The target was an archaeal protein containing a beta-lactamase-related domain, and the sequence used may cover just one domain of it. The binding site lay across several beta strands and their loops, with hydrophobic side chains alongside polar and charged ones.

Target sequence: MEYNITDWDSISIQFSKMFENLGDINLTEEYISYSSYKPYVATGIMLTKKGQLIASMPLHNVDSYFEQVIFDSNLKSIRLIGEKFDYTYTIPSVILQLRRI

Starting nanobody (VHH): QVQLVESGGGLVQAGGSLRLSCAASGFTSPILAMAWYRQAPGKQRELVAAINIFGVIDYADFVKGRFTISRGNAKNTVYLQMNSLSVEDTAVYYCATLTLDKALDRKLYWGQGTQVTVSS

The predicted pose of the binder on its target:
């Protein structure tokens, strides 16, 4: 599933589906975020409506913005693409085991 | 007023340990990450370690397991435990924070630094 960042509502819905029951989800008009539950491995991702990413390397992409969001068909990863930016966040396998497939 | 106050620097013999602390205050928005940088005389400021809002940690290659970054519970405080220090670790160590303001702009703030001096 591929979305332009201007389709923020659709991105927020798919983001919520992707991380459902895998941790704490925060959905706002301005940003959306996921944080893993304790005691699982510490991980998370935050997206802003302006196309900013906060994830495993928060200090490396200060001037980079994404314009496209691609959810994996099995909702195991999310890919963020911009002019100088191509980043994929993948849910750790130990966390994916919380899903009842 | 946004303030970052570093402490814990000083003089230590090679092989010794120091623990640096940084307390952040005056922030009205979430702190997305906190980091330690260092700068030796005549050198560029370089990242030492960073920890983000999710607890994910990044270390510079030169750390090689000698330093540990951690974050205080419910407080905007970050620590750097520095073990097995060598003369090459002599520098001013700076705390930095990354925040998200109300306009969703990322803002980077710097402390004034604390001197670490390692003698042989």
């Amino acid at each position: 599933m591929e979305y332009n960042i201007t389709d923020w509502d659709s991105i927020s819905i798919q983001f919520s589906k992707m991380f459902e029951n895998l941790g704490d989800i925060n959905l706002t008009e301005e940003y959306i975020s996921y944080s893993s539950y304790k005691p699982y491995v510490a991980t998370g991702i935050m997206l802003t409506k302006k196309g900013q990413l906060i994830a495993s390397m928060p200090l490396h992409n200060v001037d980079s913005y994404f314009e496209q969001v691609i959810f994996d068909s099995n909702l195991k990863s999310i890919r963020l693409i911009g002019e100088k930016f191509d980043y994929t966040y993948t849910i750790p396998s130990v966390i994916l085991q919380l899903r009842r497939i | 007023q946004v303030q970052l106050v570093e402490s814990g620097g000083g003089l230590v013999q090679a092989g010794g340990s120091l623990r640096l602390s940084c307390a952040a205050s005056g922030f009205t928005s979430p702190i997305l990450a906190m980091a330690w940088y260092r700068q030796a005389p005549g050198k560029q400021r370089e990242l030492v370690a960073a920890i983000n809002i999710f607890g994910v940690i990044d270390y510079a290659d030169f750390v090689k397991g000698r330093f540990t970054i951690s974050r205080g519970n419910a407080k905007n405080t970050v620590y750097l435990q520095m073990n097995s220090l060598s003369v090459e670790d002599t520098a001013v160590y700076y705390c930095a924070t990354l925040t998200l303001d109300k306009a969703l702009d990322r803002k980077l703030y710097w402390g004034q630094g604390t001197q670490v001096t390692v003698s042989s």

Residues are numbered sequentially along each chain, without an antibody numbering scheme. Every structure and every effect on binding described here was computed, and none was measured.

In the starting model, the binder's L32 (CDR1) and F54 (CDR2) met target M46 and I54, while CDR3 made polar contacts with target K50, Q52 and the backbone around V62. Each round mutated the template, meaning the best design so far.

## Round 1: L32G/A103Y

With L32G/A103Y, predicted affinity was far lower, and the template was kept. Binder L32 had rested against target M46 and I54, and the backbone of A103 in CDR3 had hydrogen-bonded to target K50. The variant could not be placed reliably. Glycine removes a hydrophobic side chain and tyrosine adds bulk, so either could have been responsible.

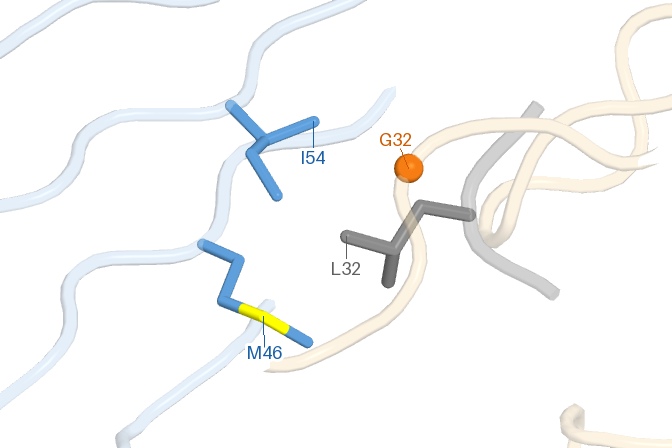
L32G beside target M46 and I54, with the old side chain in gray, the new one in orange and target residues in blue. Only one of the repeated predictions is pictured each time, with dashes for its possible hydrogen bonds; the description keeps to bonds found in a majority of the models.

## Round 2: F54L/R106L

F54L/R106L was strongly disfavored by the calculation and was dropped. Binder F54 had lain across target S35, T43 through M46, and I54, while R106 in CDR3 had hydrogen-bonded to the backbone of target N61, V62 and S64. No dependable binding mode emerged. Leucine offers neither a flat ring nor side-chain hydrogen bonds, and both losses may have mattered.

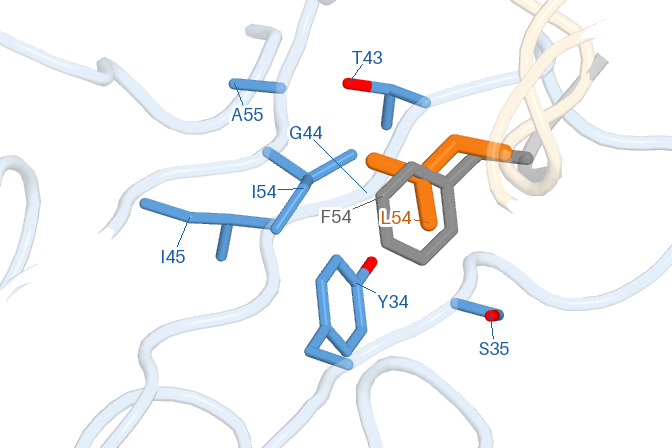
F54L laid onto the template's pose, among target residues including S35, G44 and I54.

## Round 3: L32P/F54Y/G55L

L32P/F54Y/G55L came out far behind the template in the prediction. Binder L32 and F54 had shared target M46 and I54, and G55 in CDR2 had only grazed target A42. The new pose was uncertain. Proline or the loss of glycine could have distorted a loop, and tyrosine's hydroxyl may have fitted poorly.

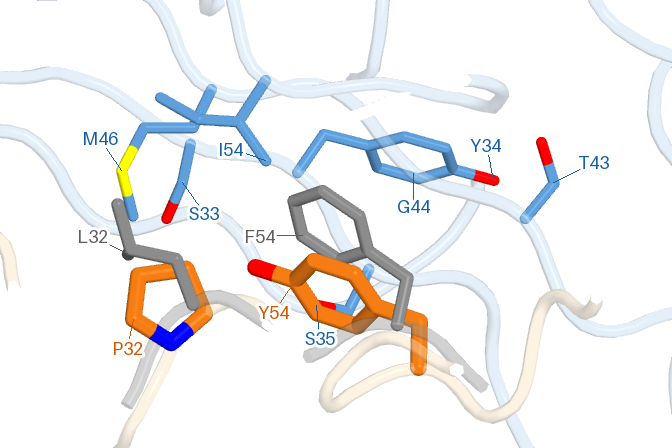
F54Y and L32P laid onto the template's pose, near target S35, M46 and I54.

## Round 4: D101S/A103S

D101S/A103S left predicted affinity about the same and was not carried forward. CDR3 position 101 had no lasting contact with either side chain. Binder A103's backbone hydrogen bond to target K50 gave way to a faint touch from serine, suggesting that neither original residue was essential.

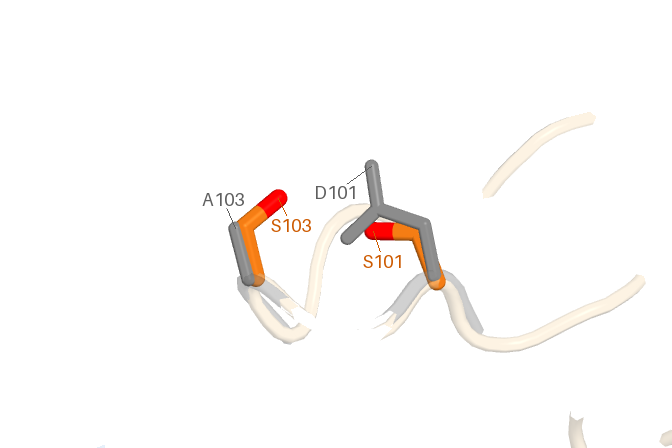
A103S and D101S, with no target residue close enough to be drawn.

## Round 5: F54Y/L98W/L100N

With F54Y/L98W/L100N, predicted affinity fell steeply, so the template stayed. Besides altering the CDR2 ring, this replaced CDR3 leucines that had touched target L59 and T48, respectively. The binder no longer had a convincing placement. Added polarity at positions 54 and 100, or bulk at 98, could explain the loss.

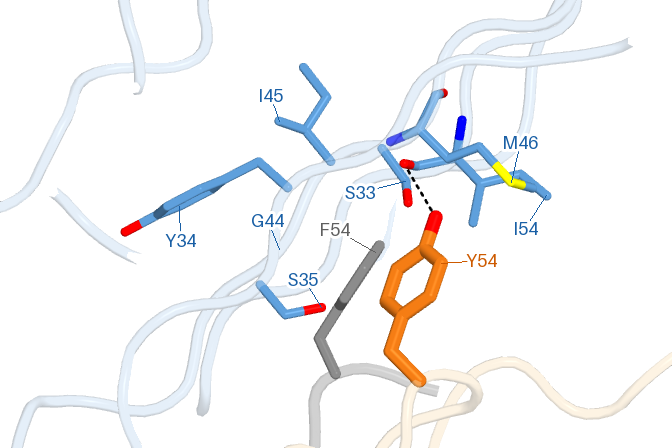
F54Y near target S35, G44, M46 and I54.

## Round 6: N52L/F54Y/L100S

N52L/F54Y/L100S made the modelled interface deteriorate sharply and was discarded. In CDR2, N52 had hydrogen-bonded to the backbone of target A55, which a leucine side chain cannot do. Serine also shortened the side chain facing target T48. With the pose unresolved, tyrosine at binder position 54 remained a suspect, though an unproven one.

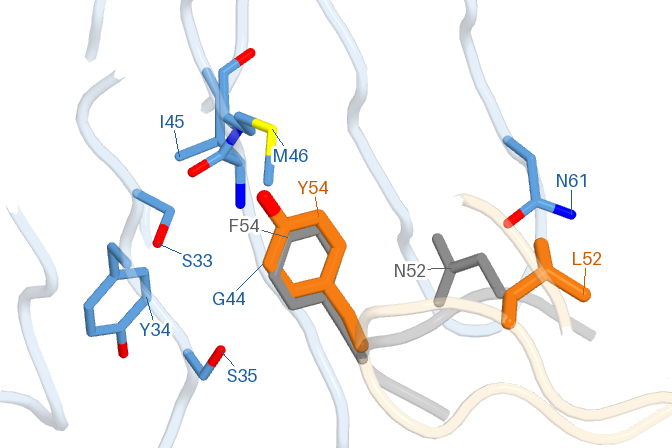
F54Y and N52L with target residues including S35, M46 and N61.

## Round 7: K102R

K102R came out about level in the prediction, and the template kept its lysine. Neither side chain at this CDR3 position engaged the target consistently. The swap preserved the positive charge, so there was probably little to gain or lose.

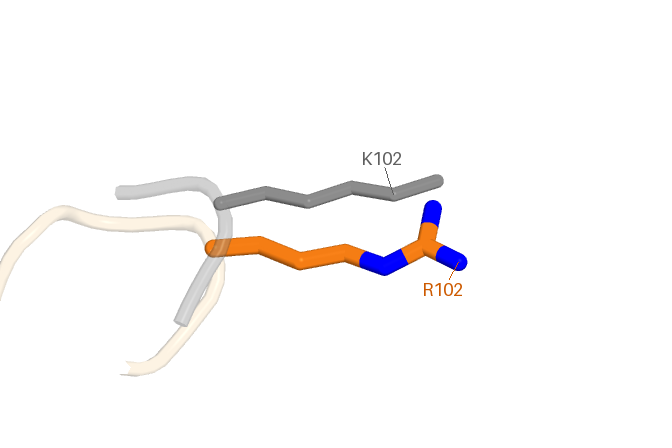
K102R, with no target residue near enough to show.

## Round 8: V56S/L98G/A103D

Predicted affinity was lower for V56S/L98G/A103D, which was set aside. V56 in CDR2 had leaned on target S56, binder L98 on target L59, and binder A103 had bonded to target K50 through its backbone. The variant's contacts could not be read with confidence. Lost nonpolar surface is one possible cause, and any attraction between the new aspartate and target K50 apparently did not compensate.

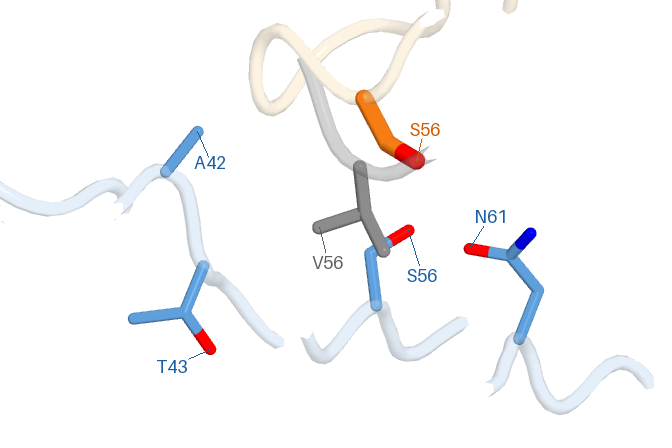
Binder V56S near target A42, T43, S56 and N61.

## Round 9: I53M/I57T/L108A

Predicted affinity was higher for I53M/I57T/L108A, which became the template. In CDR2, I53 had made no consistent contact, whereas methionine reached target M46. Its longer, flexible side chain plausibly suited that hydrophobic neighbor. Binder positions 57 and 108 lacked stable contacts before and after, although they may have contributed indirectly.

The pose also shifted. Binder P30 met target Y31, binder F54 picked up target A55, and binder N52 moved its hydrogen bond from target A55 to S56. Binder A33 and Y37 lost their contacts with target P58 and L59.

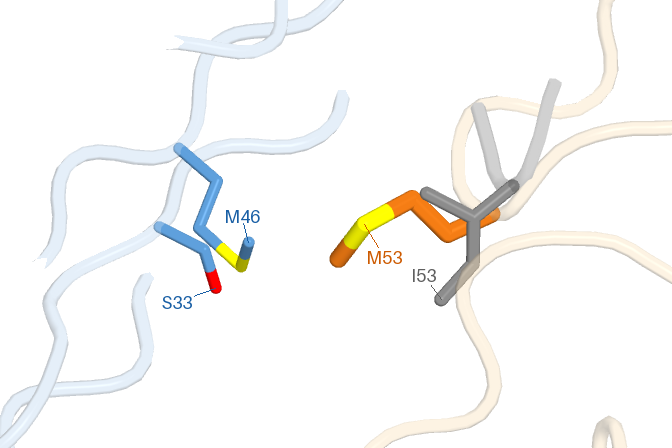
I53M beside target S33 and M46.

## Round 10: G55E/L100V

The calculation strongly disfavored G55E/L100V against the new template. Binder G55 had skimmed target A42, and binder L100 had by now settled against target M46. No trustworthy pose was found. Glutamate may have strained a backbone suited to glycine, or the shorter valine may have fallen short of the target.

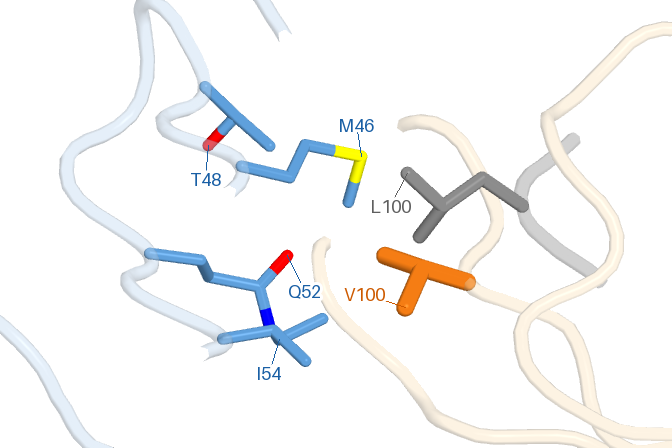
L100V near target M46, T48, Q52 and I54.

## Round 11: N52L/D105S/R106Y

N52L/D105S/R106Y gave far lower predicted affinity and was not kept. In the template, binder N52 hydrogen-bonded to target S56, while binder D105 and R106 formed salt bridges with target K50 and D63, respectively. The variant lacked a well-defined placement, plausibly because it removed the amide and both charges at once.

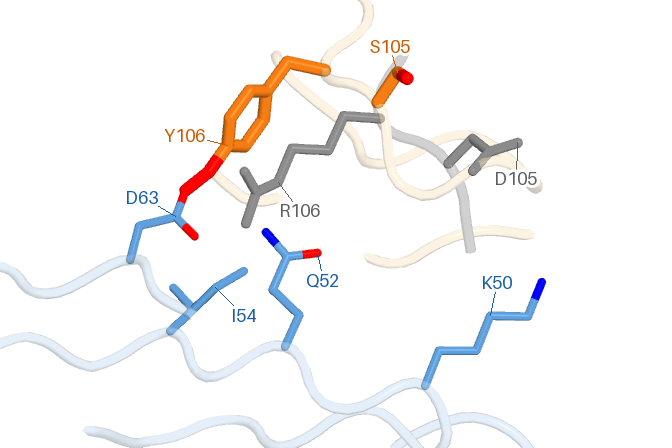
R106Y and D105S with target K50, Q52, I54 and D63.

## Round 12: G55P

With G55P, predicted affinity fell, and glycine stayed. Both residues only brushed target A42, so the contacts did not explain the result. CDR2 may need a backbone shape here that glycine adopts easily and proline's ring restricts, which would also fit the earlier leucine and glutamate variants.

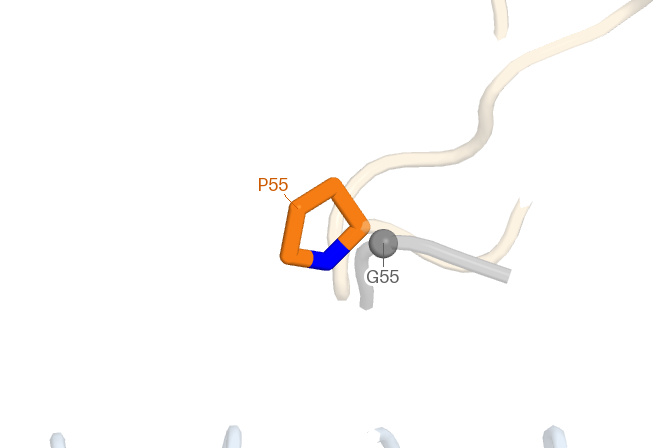
G55P, with no target residue within drawing distance.

## Round 13: P30L

With P30L, the modelled interface improved, and the mutation joined the template. Proline in CDR1 had touched target Y31, and leucine reached both Y31 and M46, probably because it extends farther over this hydrophobic surface. Target M46 also gained contact with binder F54 and lost its close contact with binder L100.

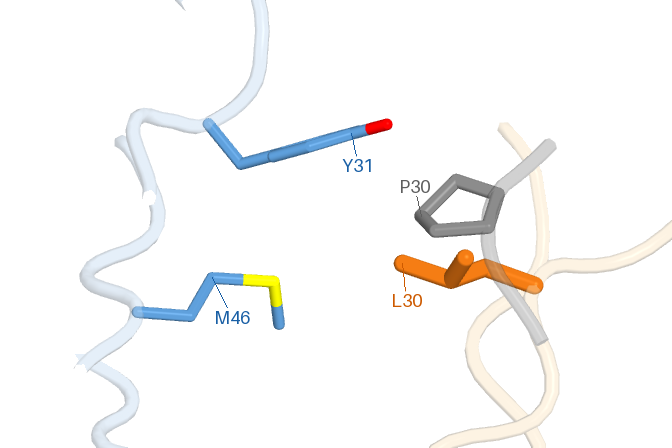
P30L beside target Y31 and M46.

## Round 14: F54Y/L100P

F54Y/L100P came out far behind in the prediction, leaving the template unchanged. Binder F54 had nestled among target Y34, S35, T43 through M46, and I54, whereas binder L100 only glanced off target M46, T48 and Q52. The variant's position was uncertain. The hydroxyl may have crowded the ring's site, but proline could also have bent CDR3.

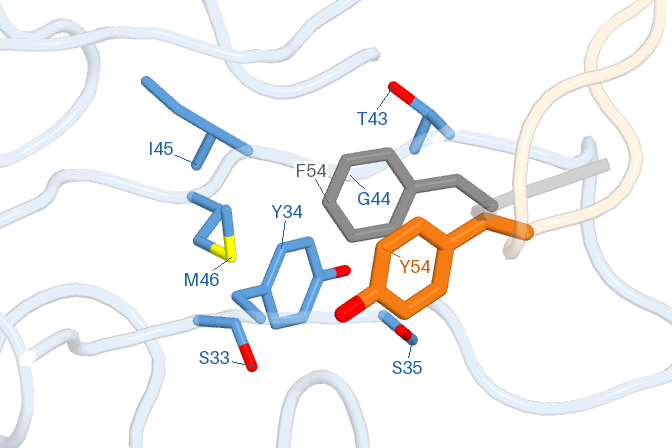
F54Y laid onto the template's pose, near target Y34, S35, G44 and M46.

## Round 15: L104G

L104G was disfavored by the calculation, so leucine was retained. This CDR3 residue had pressed against target T48 and K50 while its backbone hydrogen-bonded to target Q52. Glycine kept the bond but lost the packing, and a new contact between binder K102 and target E30 did not make up the difference. The leucine side chain itself therefore seemed to matter.

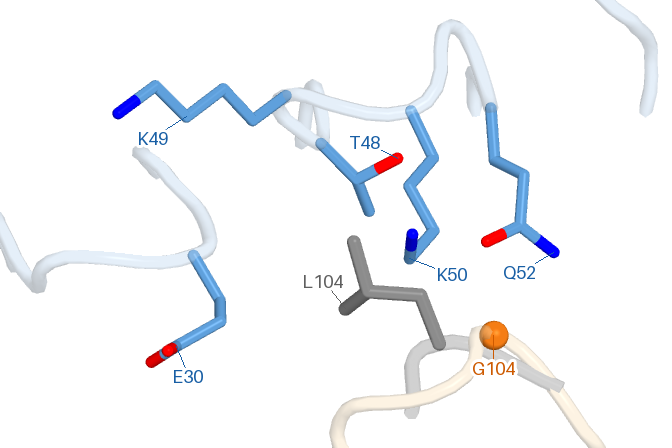
L104G with target E30, T48, K49, K50 and Q52.

## Round 16: L98E/K102R

L98E/K102R was favored by the calculation and became the template. Binder L98 had touched target L59, but glutamate found no regular partner. Binder K102 had lacked a steady contact, and arginine just reached target E30. These changes did not clearly explain the gain. K102R alone had been neutral in round 7, which hints at L98E, but that comparison used a different template and pose.

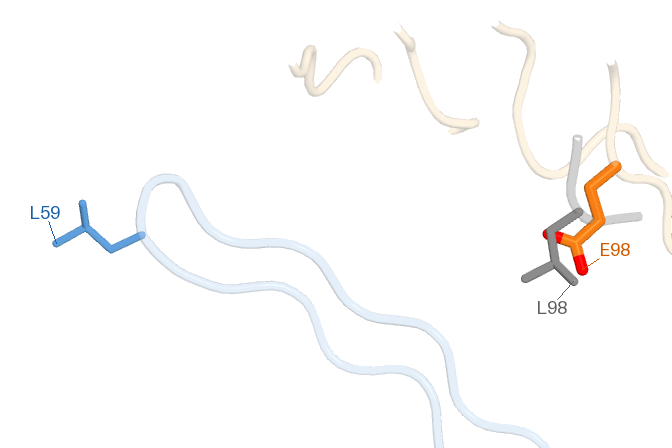
L98E near target L59.

## The resulting design

The best design overall came from round 16: QVQLVESGGGLVQAGGSLRLSCAASGFTSLILAMAWYRQAPGKQRELVAAINMFGVTDYADFVKGRFTISRGNAKNTVYLQMNSLSVEDTAVYYCATETLDRALDRKAYWGQGTQVTVSS

It carried P30L/I53M/I57T/L98E/K102R/L108A. Its predicted affinity was far higher than that of the starting nanobody, and its interface was modelled with moderate confidence.

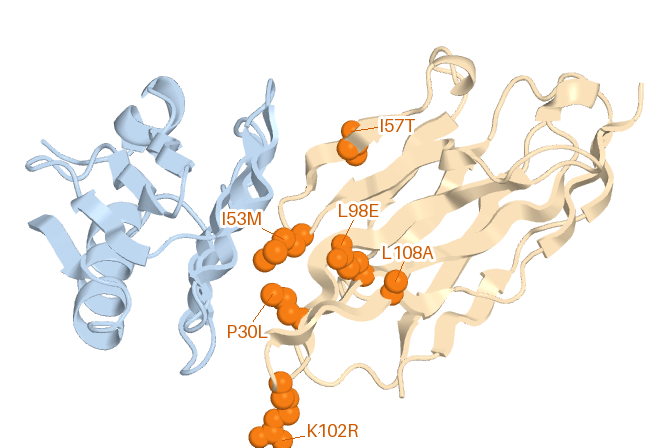
The whole final complex, with the target in pale blue, the binder in pale orange and side chains that differ from the start as orange spheres.

## What this target wants

The predictions favored hydrophobic coverage of the target's strands. Binder F54 had the broadest footprint, spanning target Y34, S35, T43 through M46, and I54 through S56. Around it, binder L30 met target Y31, binder L32 met target I54, binder M53 met target M46, and binder V56 met target A42 and S56. Longer nonpolar side chains accompanied gains at binder positions 30 and 53, though only P30L was tested alone.

The favored design also kept polar partners: binder N52 for target S56, a positive R106 for target D63, and backbone hydrogen bonds from binder A103 and L104 to target K50 and Q52. At binder position 104, the calculation preferred leucine's bulk to glycine.

The clearest things to avoid were proline in place of binder G55 and removal of the L104 side chain. Every variant that replaced binder L32, N52, F54, L100 or R106 also fell far behind in the prediction. Those mutations always came with others, so their individual costs remained unknown, but the predictions favored keeping these residues, including phenylalanine over tyrosine or leucine at position 54.